A threonine marks the site on this target, a DUF2190 family protein: it sits on a strand just past a loop rich in charged side chains.

Target sequence: MPERRITVAKNYVEDGKTIEIVATTSLKSGDLVQVGDMFAVAVTDIAAGSAGTGIAEGVFSIPKLTTEDIAVGKKVYLKDNVVQTDATGSLPYVGVVWAPAANGDETVPVKING

The starting design is a helical minibinder of 87 residues: SNNPYALRKIRRFRREAIEAAEKGDVNAALDYLIKMGAALLDNGFDTTELMFEIASVAEGDLSDKEKLKKFEEYKKELDKMLKELEQ

A model of the two together, with the target as the first chain:
Amino acid sequence: MPERRITVAKNYVEDGKTIEIVATTSLKSGDLVQVGDMFAVAVTDIAAGSAGTGIAEGVFSIPKLTTEDIAVGKKVYLKDNVVQTDATGSLPYVGVVWAPAANGDETVPVKING
Amino acid sequence: SNNPYALRKIRRFRREAIEAAEKGDVNAALDYLIKMGAALLDNGFDTTELMFEIASVAEGDLSDKEKLKKFEEYKKELDKMLKELEQ
Repeated sequence: MPERRITVAKNYVEDGKTIEIVATTSLKSGDLVQVGDMFAVAVTDIAAGSAGTGIAEGVFSIPKLTTEDIAVGKKVYLKDNVVQTDATGSLPYVGVVWAPAANGDETVPVKING
Repeated sequence: SNNPYALRKIRRFRREAIEAAEKGDVNAALDYLIKMGAALLDNGFDTTELMFEIASVAEGDLSDKEKLKKFEEYKKELDKMLKELEQ
């Protein structure tokens, strides 16, 4: 028989792994989307003006500044639709790098909101 | 499990999925299953891969008949999780 969950705190609501995305522009499945001060990955295509489902945790392959070598555990920030380690200019924090990426790589695995 | 907010939300999305399918709006029906999956993910079931699979089907080139067949298969999987949560 499956193991039942035991008691959680009385202010518990849910695990917080998903969030609603309200699309201001058309979004595609897999897009990294800023939701306030955090990020989510769109599960589906979402038409402009519509709401859809976002994943608010996990490791995703995110476009990176191609010239940068990035080590595991580095914080990355969004600039010009790619992530980089330089936060200059109060750039939005995306998450932490989950596996290294080299100069010339177009993407990097990032644990979002980590 | 004693989480009435979770059960109401999951059951609502399930009902809306069935209603959309009955109206012939198969893409809306699949989208409601994704929302059902998200609510289940937030309540202890690992539905991440399933949600992306459903999204791929909804956005792909299958006929409405084929998508409806997939809808029933996905609904069956999610229903097993809901039944487990209701215990």

That threonine is target T18, and binder helix 2 lies against it and the preceding loop, E14 to K17. Binder helix 3 covers target V43, T44, D45 and I55. Every structure and binding outcome here comes from computation, not experiment. Each mutant is built on the template, meaning the best design so far, and substitutions always refer to the binder.

L41->F + E59->D is expected to help. On helix 2, the phenylalanine rests against target K17 and T18 as the leucine does. On helix 3, the shorter acid keeps the hydrogen bond to the backbone of target D45 and adds one to T44, though it stays near the negative charge of D45. The added bond may explain the gain, but this mutant does not separate the substitutions. Both enter the template.

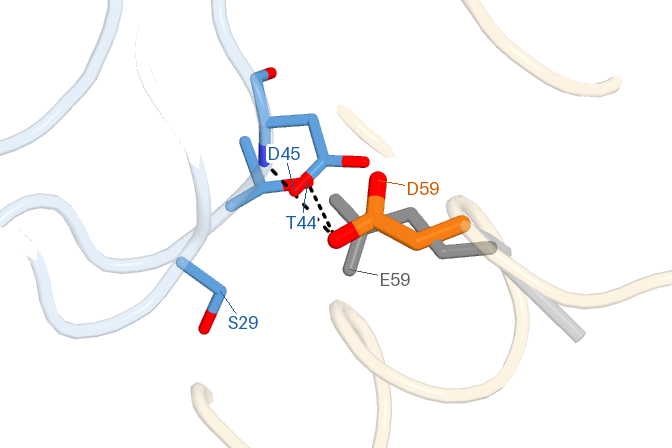
E59->D beside target S29, T44 and D45, with the old side chain in gray, the new one in orange and target residues in blue. Only one of the repeated predictions is pictured each time, with dashes for its possible hydrogen bonds; the text goes by what most predictions agree on, which may be fewer bonds.

F41->R is expected to hurt badly. The arginine still lies along target K17 and T18, and it adds a hydrogen bond to the K17 backbone and a salt bridge to target E57. These contacts do not explain the loss. One possibility is that partly burying a charge costs more than the new bonds return. F41 stays.

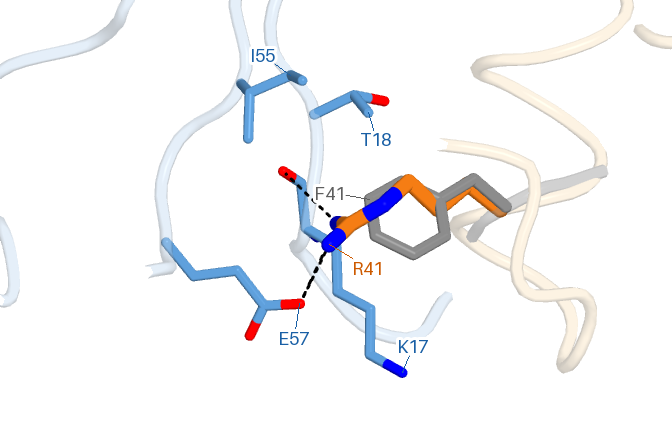
F41->R among target K17, T18, I55 and E57.

With D42->N + D59->E, predicted binding is hurt severely. Binder D42, on helix 2, hydrogen bonds to the backbone of target G16, K17 and T18 and to the T18 side chain. Asparagine keeps these bonds and replaces a like-charge approach to target E14 with a hydrogen bond, but no longer fits snugly against G16 and K17. Glutamate at 59 gives up the bond to target T44. New backbone bonds from binder A38 to target T18 and from binder G44 to target D15 do not compensate. Either substitution could be responsible, and neither is kept.

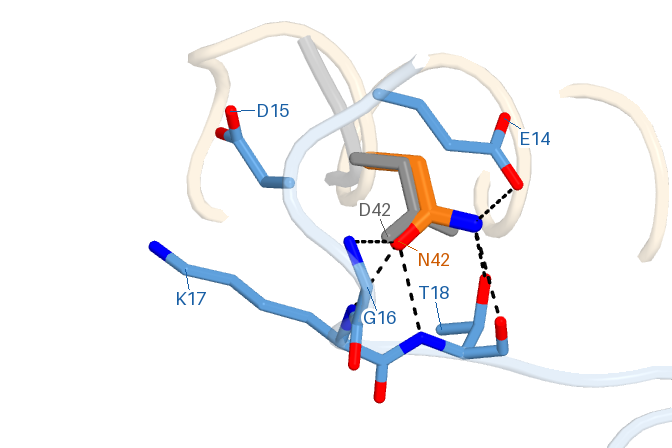
D42->N with the target stretch from E14 to T18.

G44->F + F52->Y is also expected to hurt a great deal. The loop glycine only grazes the target, whereas phenylalanine reaches target I6, V8 and Y12 and bonds through its backbone to D15. On helix 3, however, tyrosine keeps target V43 and loses I55, while binder I34 comes away from target V43 and T44. The hydroxyl may suit this nonpolar patch poorly, or the bulkier loop may disturb how the helices sit. The template is unchanged.

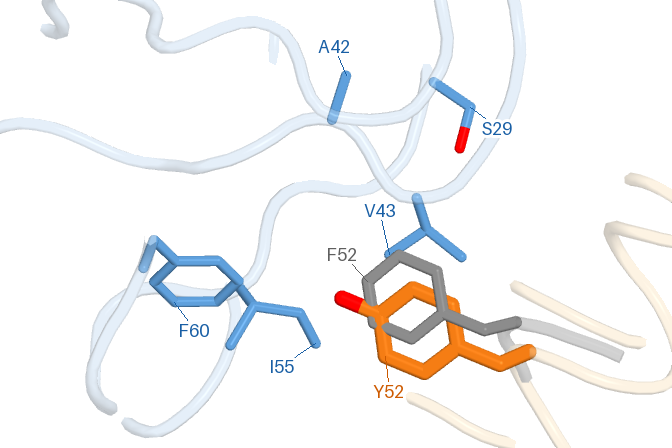
F52->Y near target A42, V43, I55 and F60.

D42->S, on its own, hurts predicted binding sharply. Serine retains the hydrogen bonds to target D15, K17 and T18, but loses the one to the G16 backbone and the close fit against G16, K17 and T18. A carboxylate is a good partner for a run of backbone NH groups, which probably makes aspartate worth having even with target E14 nearby. D42 remains.

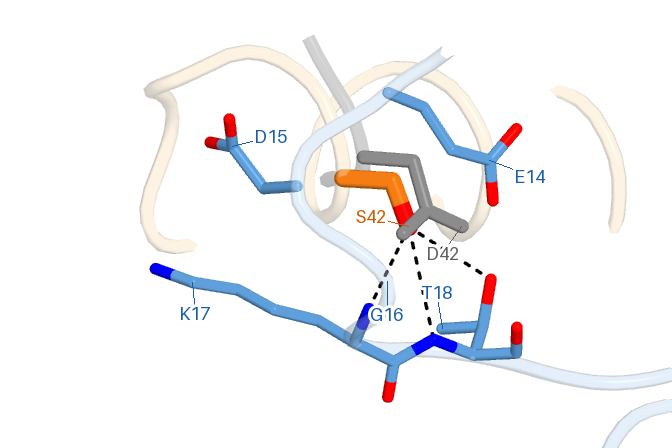
D42->S beside target E14, D15, G16, K17 and T18.

I34->A + F41->E is expected to hurt heavily and is dropped. In the template, binder I34 on helix 2 touches target V43, T44 and T53, and F41 covers target K17 and T18. The mutant cannot be placed reliably on the target, so its contacts are unknown. Lost nonpolar surface and an acid brought near target E57 are both plausible causes.

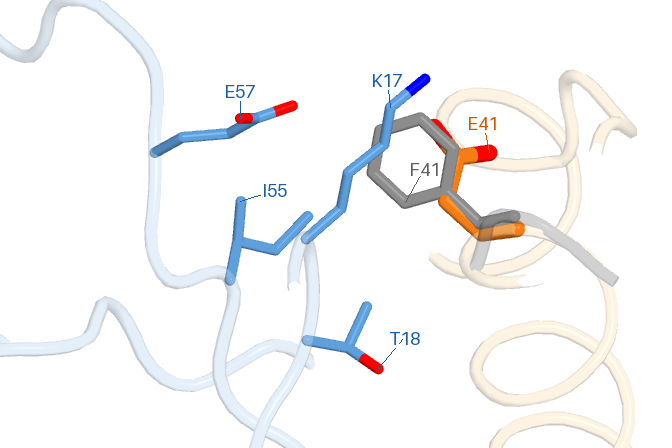
F41->E with target K17, T18, I55 and E57.

N2->Q + F41->L should make little difference. Neither amide at loop position 2 holds a stable contact, and leucine meets target K17 and T18 just as phenylalanine does. Either hydrophobic residue seems adequate at 41, which hints that the earlier gain owes more to E59->D. The template keeps N2 and F41.

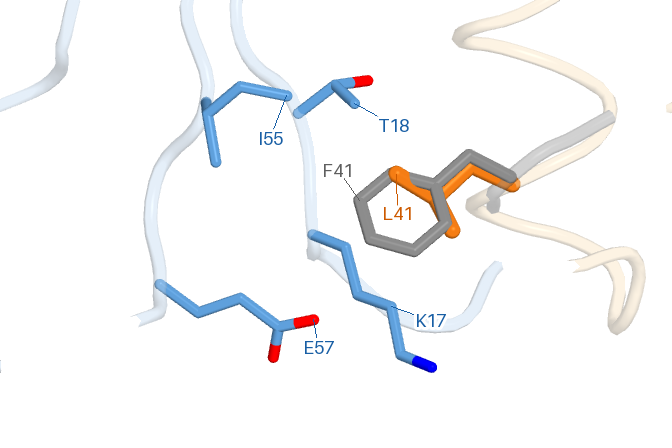
F41->L next to target K17, T18, I55 and E57.

K65->E leaves predicted binding about where it is. This helix 4 position makes no lasting contact with the target with either charge, and the lysine is retained.

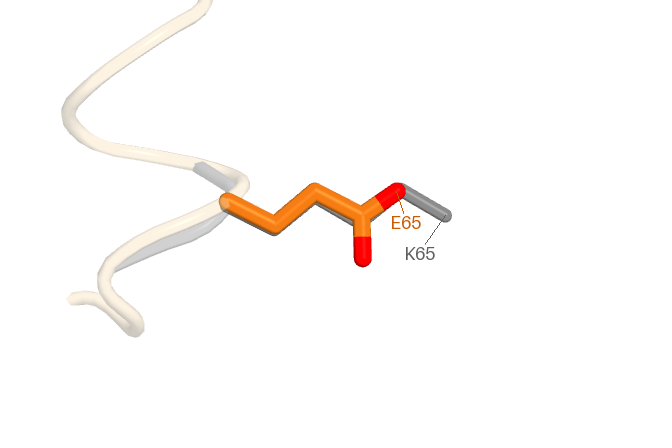
K65->E, with no target residue close enough to draw.

For I34->V + D59->S, no real change is expected. Valine holds on to target V43 and T44 but loses T53. Serine gives up the aspartate's hydrogen bonds and only brushes target D45. Relief from repulsion between the acids may offset these losses, although the contacts do not settle it. Neither substitution is carried forward.

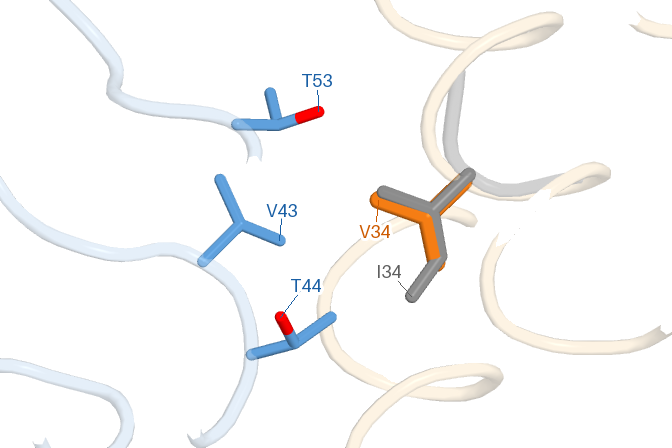
I34->V with target V43, T44 and T53.

A38->G + Q87->N is expected to hurt. The methyl group of binder A38, on helix 2, sits against target T18, which glycine hardly reaches. At the binder's C terminus, a glancing contact with target P2 disappears, while binder N3 gains a hydrogen bond to the backbone of target V13. The missing methyl is the likelier cause, perhaps along with a more flexible helix, but it is not tested alone. The template stands.

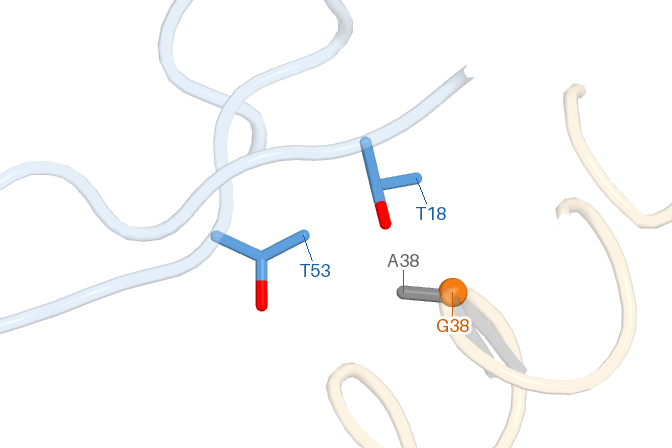
A38->G beside target T18 and T53.

A55->G + A58->K helps predicted binding. Both positions are on helix 3. Alanine at 55 leans on target V43 and T44, whereas glycine makes a backbone hydrogen bond to T44. Alanine at 58 has no steady partner, but lysine lies along target T44 and hydrogen bonds to it and to the D45 backbone. The bond from binder N3 to target V13 appears here too. Glycine may let the helix approach more closely while lysine supplies reach and a positive charge near an acid. The pair joins the template, with credit undivided.

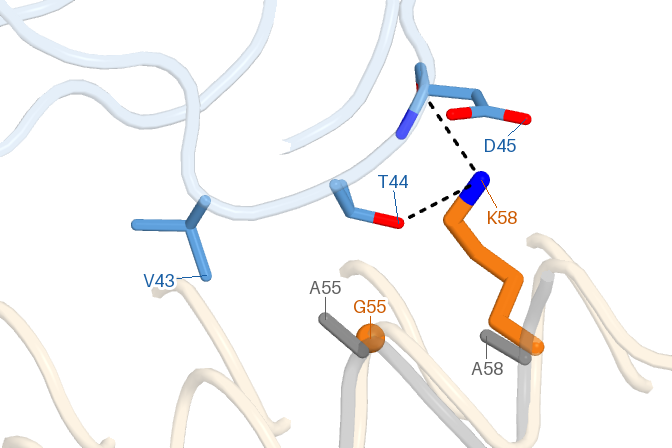
A55->G + A58->K alongside target V43, T44 and D45.

K35->F + F52->T is expected to hurt greatly. On helix 2, phenylalanine settles against target T44, G52 and T53, where lysine only skims the surface. Threonine at 52, though, loses hold of target V43 and I55, and the binder shifts. Its Y5, R12 and D31 find target E14, E20 and T44 respectively, while its I34 leaves target T53, F41 leaves T18, and G55 loses its bond to T44. Together with the tyrosine mutant, this suggests that F52 helps seat the binder, though neither mutant isolates it. Both substitutions are discarded.

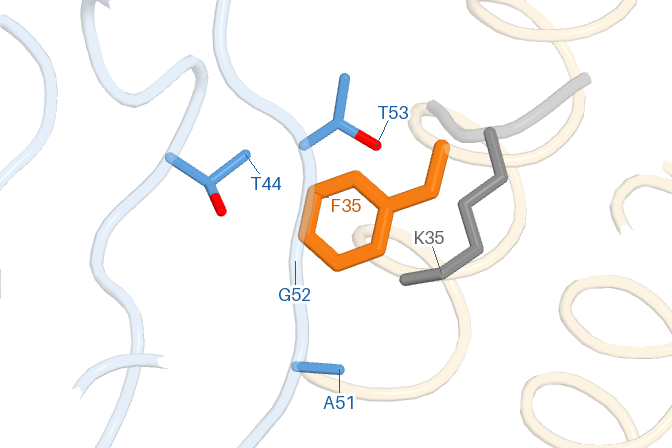
K35->F near target T44, A51, G52 and T53.

No appreciable effect is predicted for L50->M. Although the position is on helix 3, neither side chain engages the target consistently, and leucine stays.

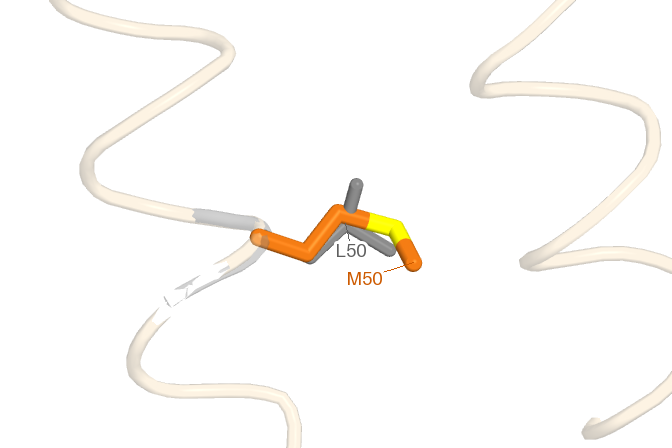
L50->M, with no target residue within drawing distance.

K65->E, now on the template containing G55 and K58, is again expected to be neutral. Neither residue has a steady target partner, and the substitution is left out.

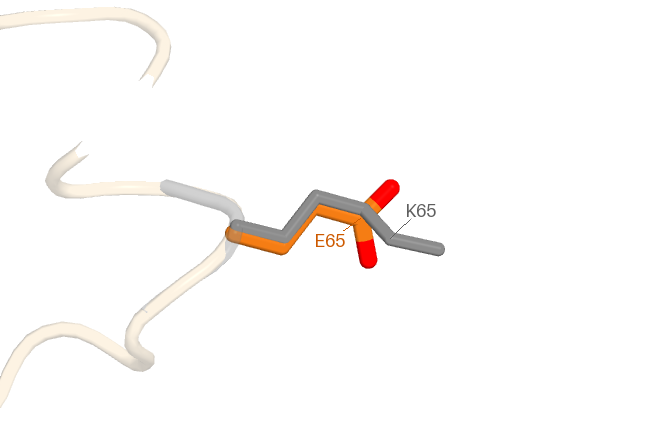
K65->E, shown without target residues because none is near enough.

T48->I is expected to help. The threonine on helix 3 makes no stable target contact, whereas isoleucine meets target I55, which binder F52 also touches. Replacing a hydroxyl with hydrocarbon probably extends this nonpolar cluster. As the only substitution, I48 earns the credit and enters the template.

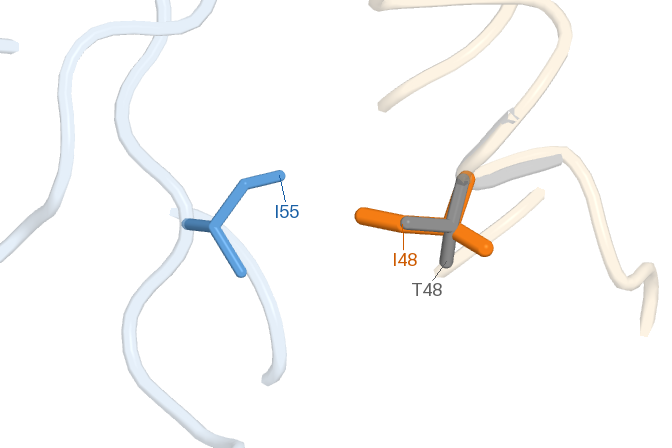
T48->I beside target I55.

I34->V + D59->Q hurts predicted binding and is not adopted. Here valine keeps the isoleucine's contacts with target V43, T44 and T53. Glutamine removes the like-charge pairing with target D45 and still bonds to its backbone, but loses the hydrogen bond to T44. Binder G55 and K58 lose their hold on T44 as well. Disruption of this network seems the likelier cause, since valine is tolerated alongside serine at 59, albeit on an earlier template.

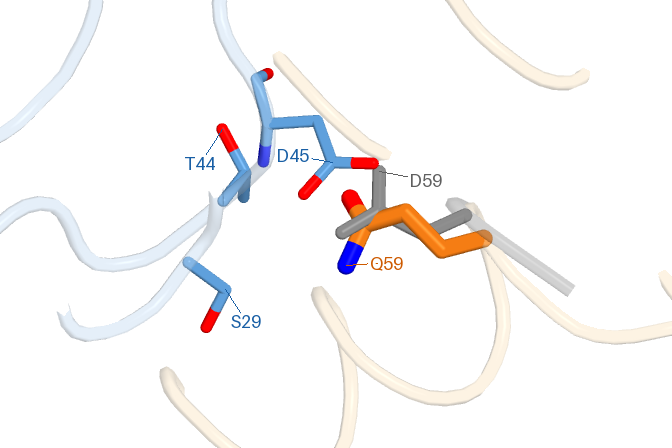
D59->Q with target S29, T44 and D45.

The best design overall carries L41->F + T48->I + A55->G + A58->K + E59->D. It is predicted to bind far better than the start, and its interface is modelled with confidence.

Final sequence: SNNPYALRKIRRFRREAIEAAEKGDVNAALDYLIKMGAALFDNGFDTIELMFEIGSVKDGDLSDKEKLKKFEEYKKELDKMLKELEQ

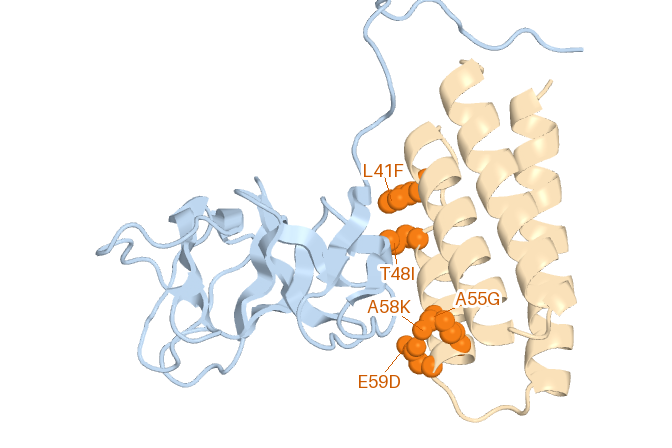
The final complex, with the target in pale blue, the binder in pale orange and side chains that differ from the start as orange spheres.

Around target T18 and its loop, the predictions favor aspartate at binder 42 to bond with the backbone, alanine at 38, and phenylalanine or leucine at 41. Binder K9 adds a salt bridge to target E14. Over target V43, T53 and I55, they favor nonpolar binder side chains: I34, I48, M51 and F52. At target T44 and D45, they favor hydrogen bonds from binder G55, K58 and D59.

They disfavor serine at binder 42 and arginine at 41. On the weaker evidence of paired substitutions, they also argue against asparagine at 42, glutamate at 41, alanine at 34, glycine at 38, tyrosine or threonine at 52, and the longer glutamate or glutamine at 59. Extra contacts at the rim bring no predicted benefit when the central packing is lost.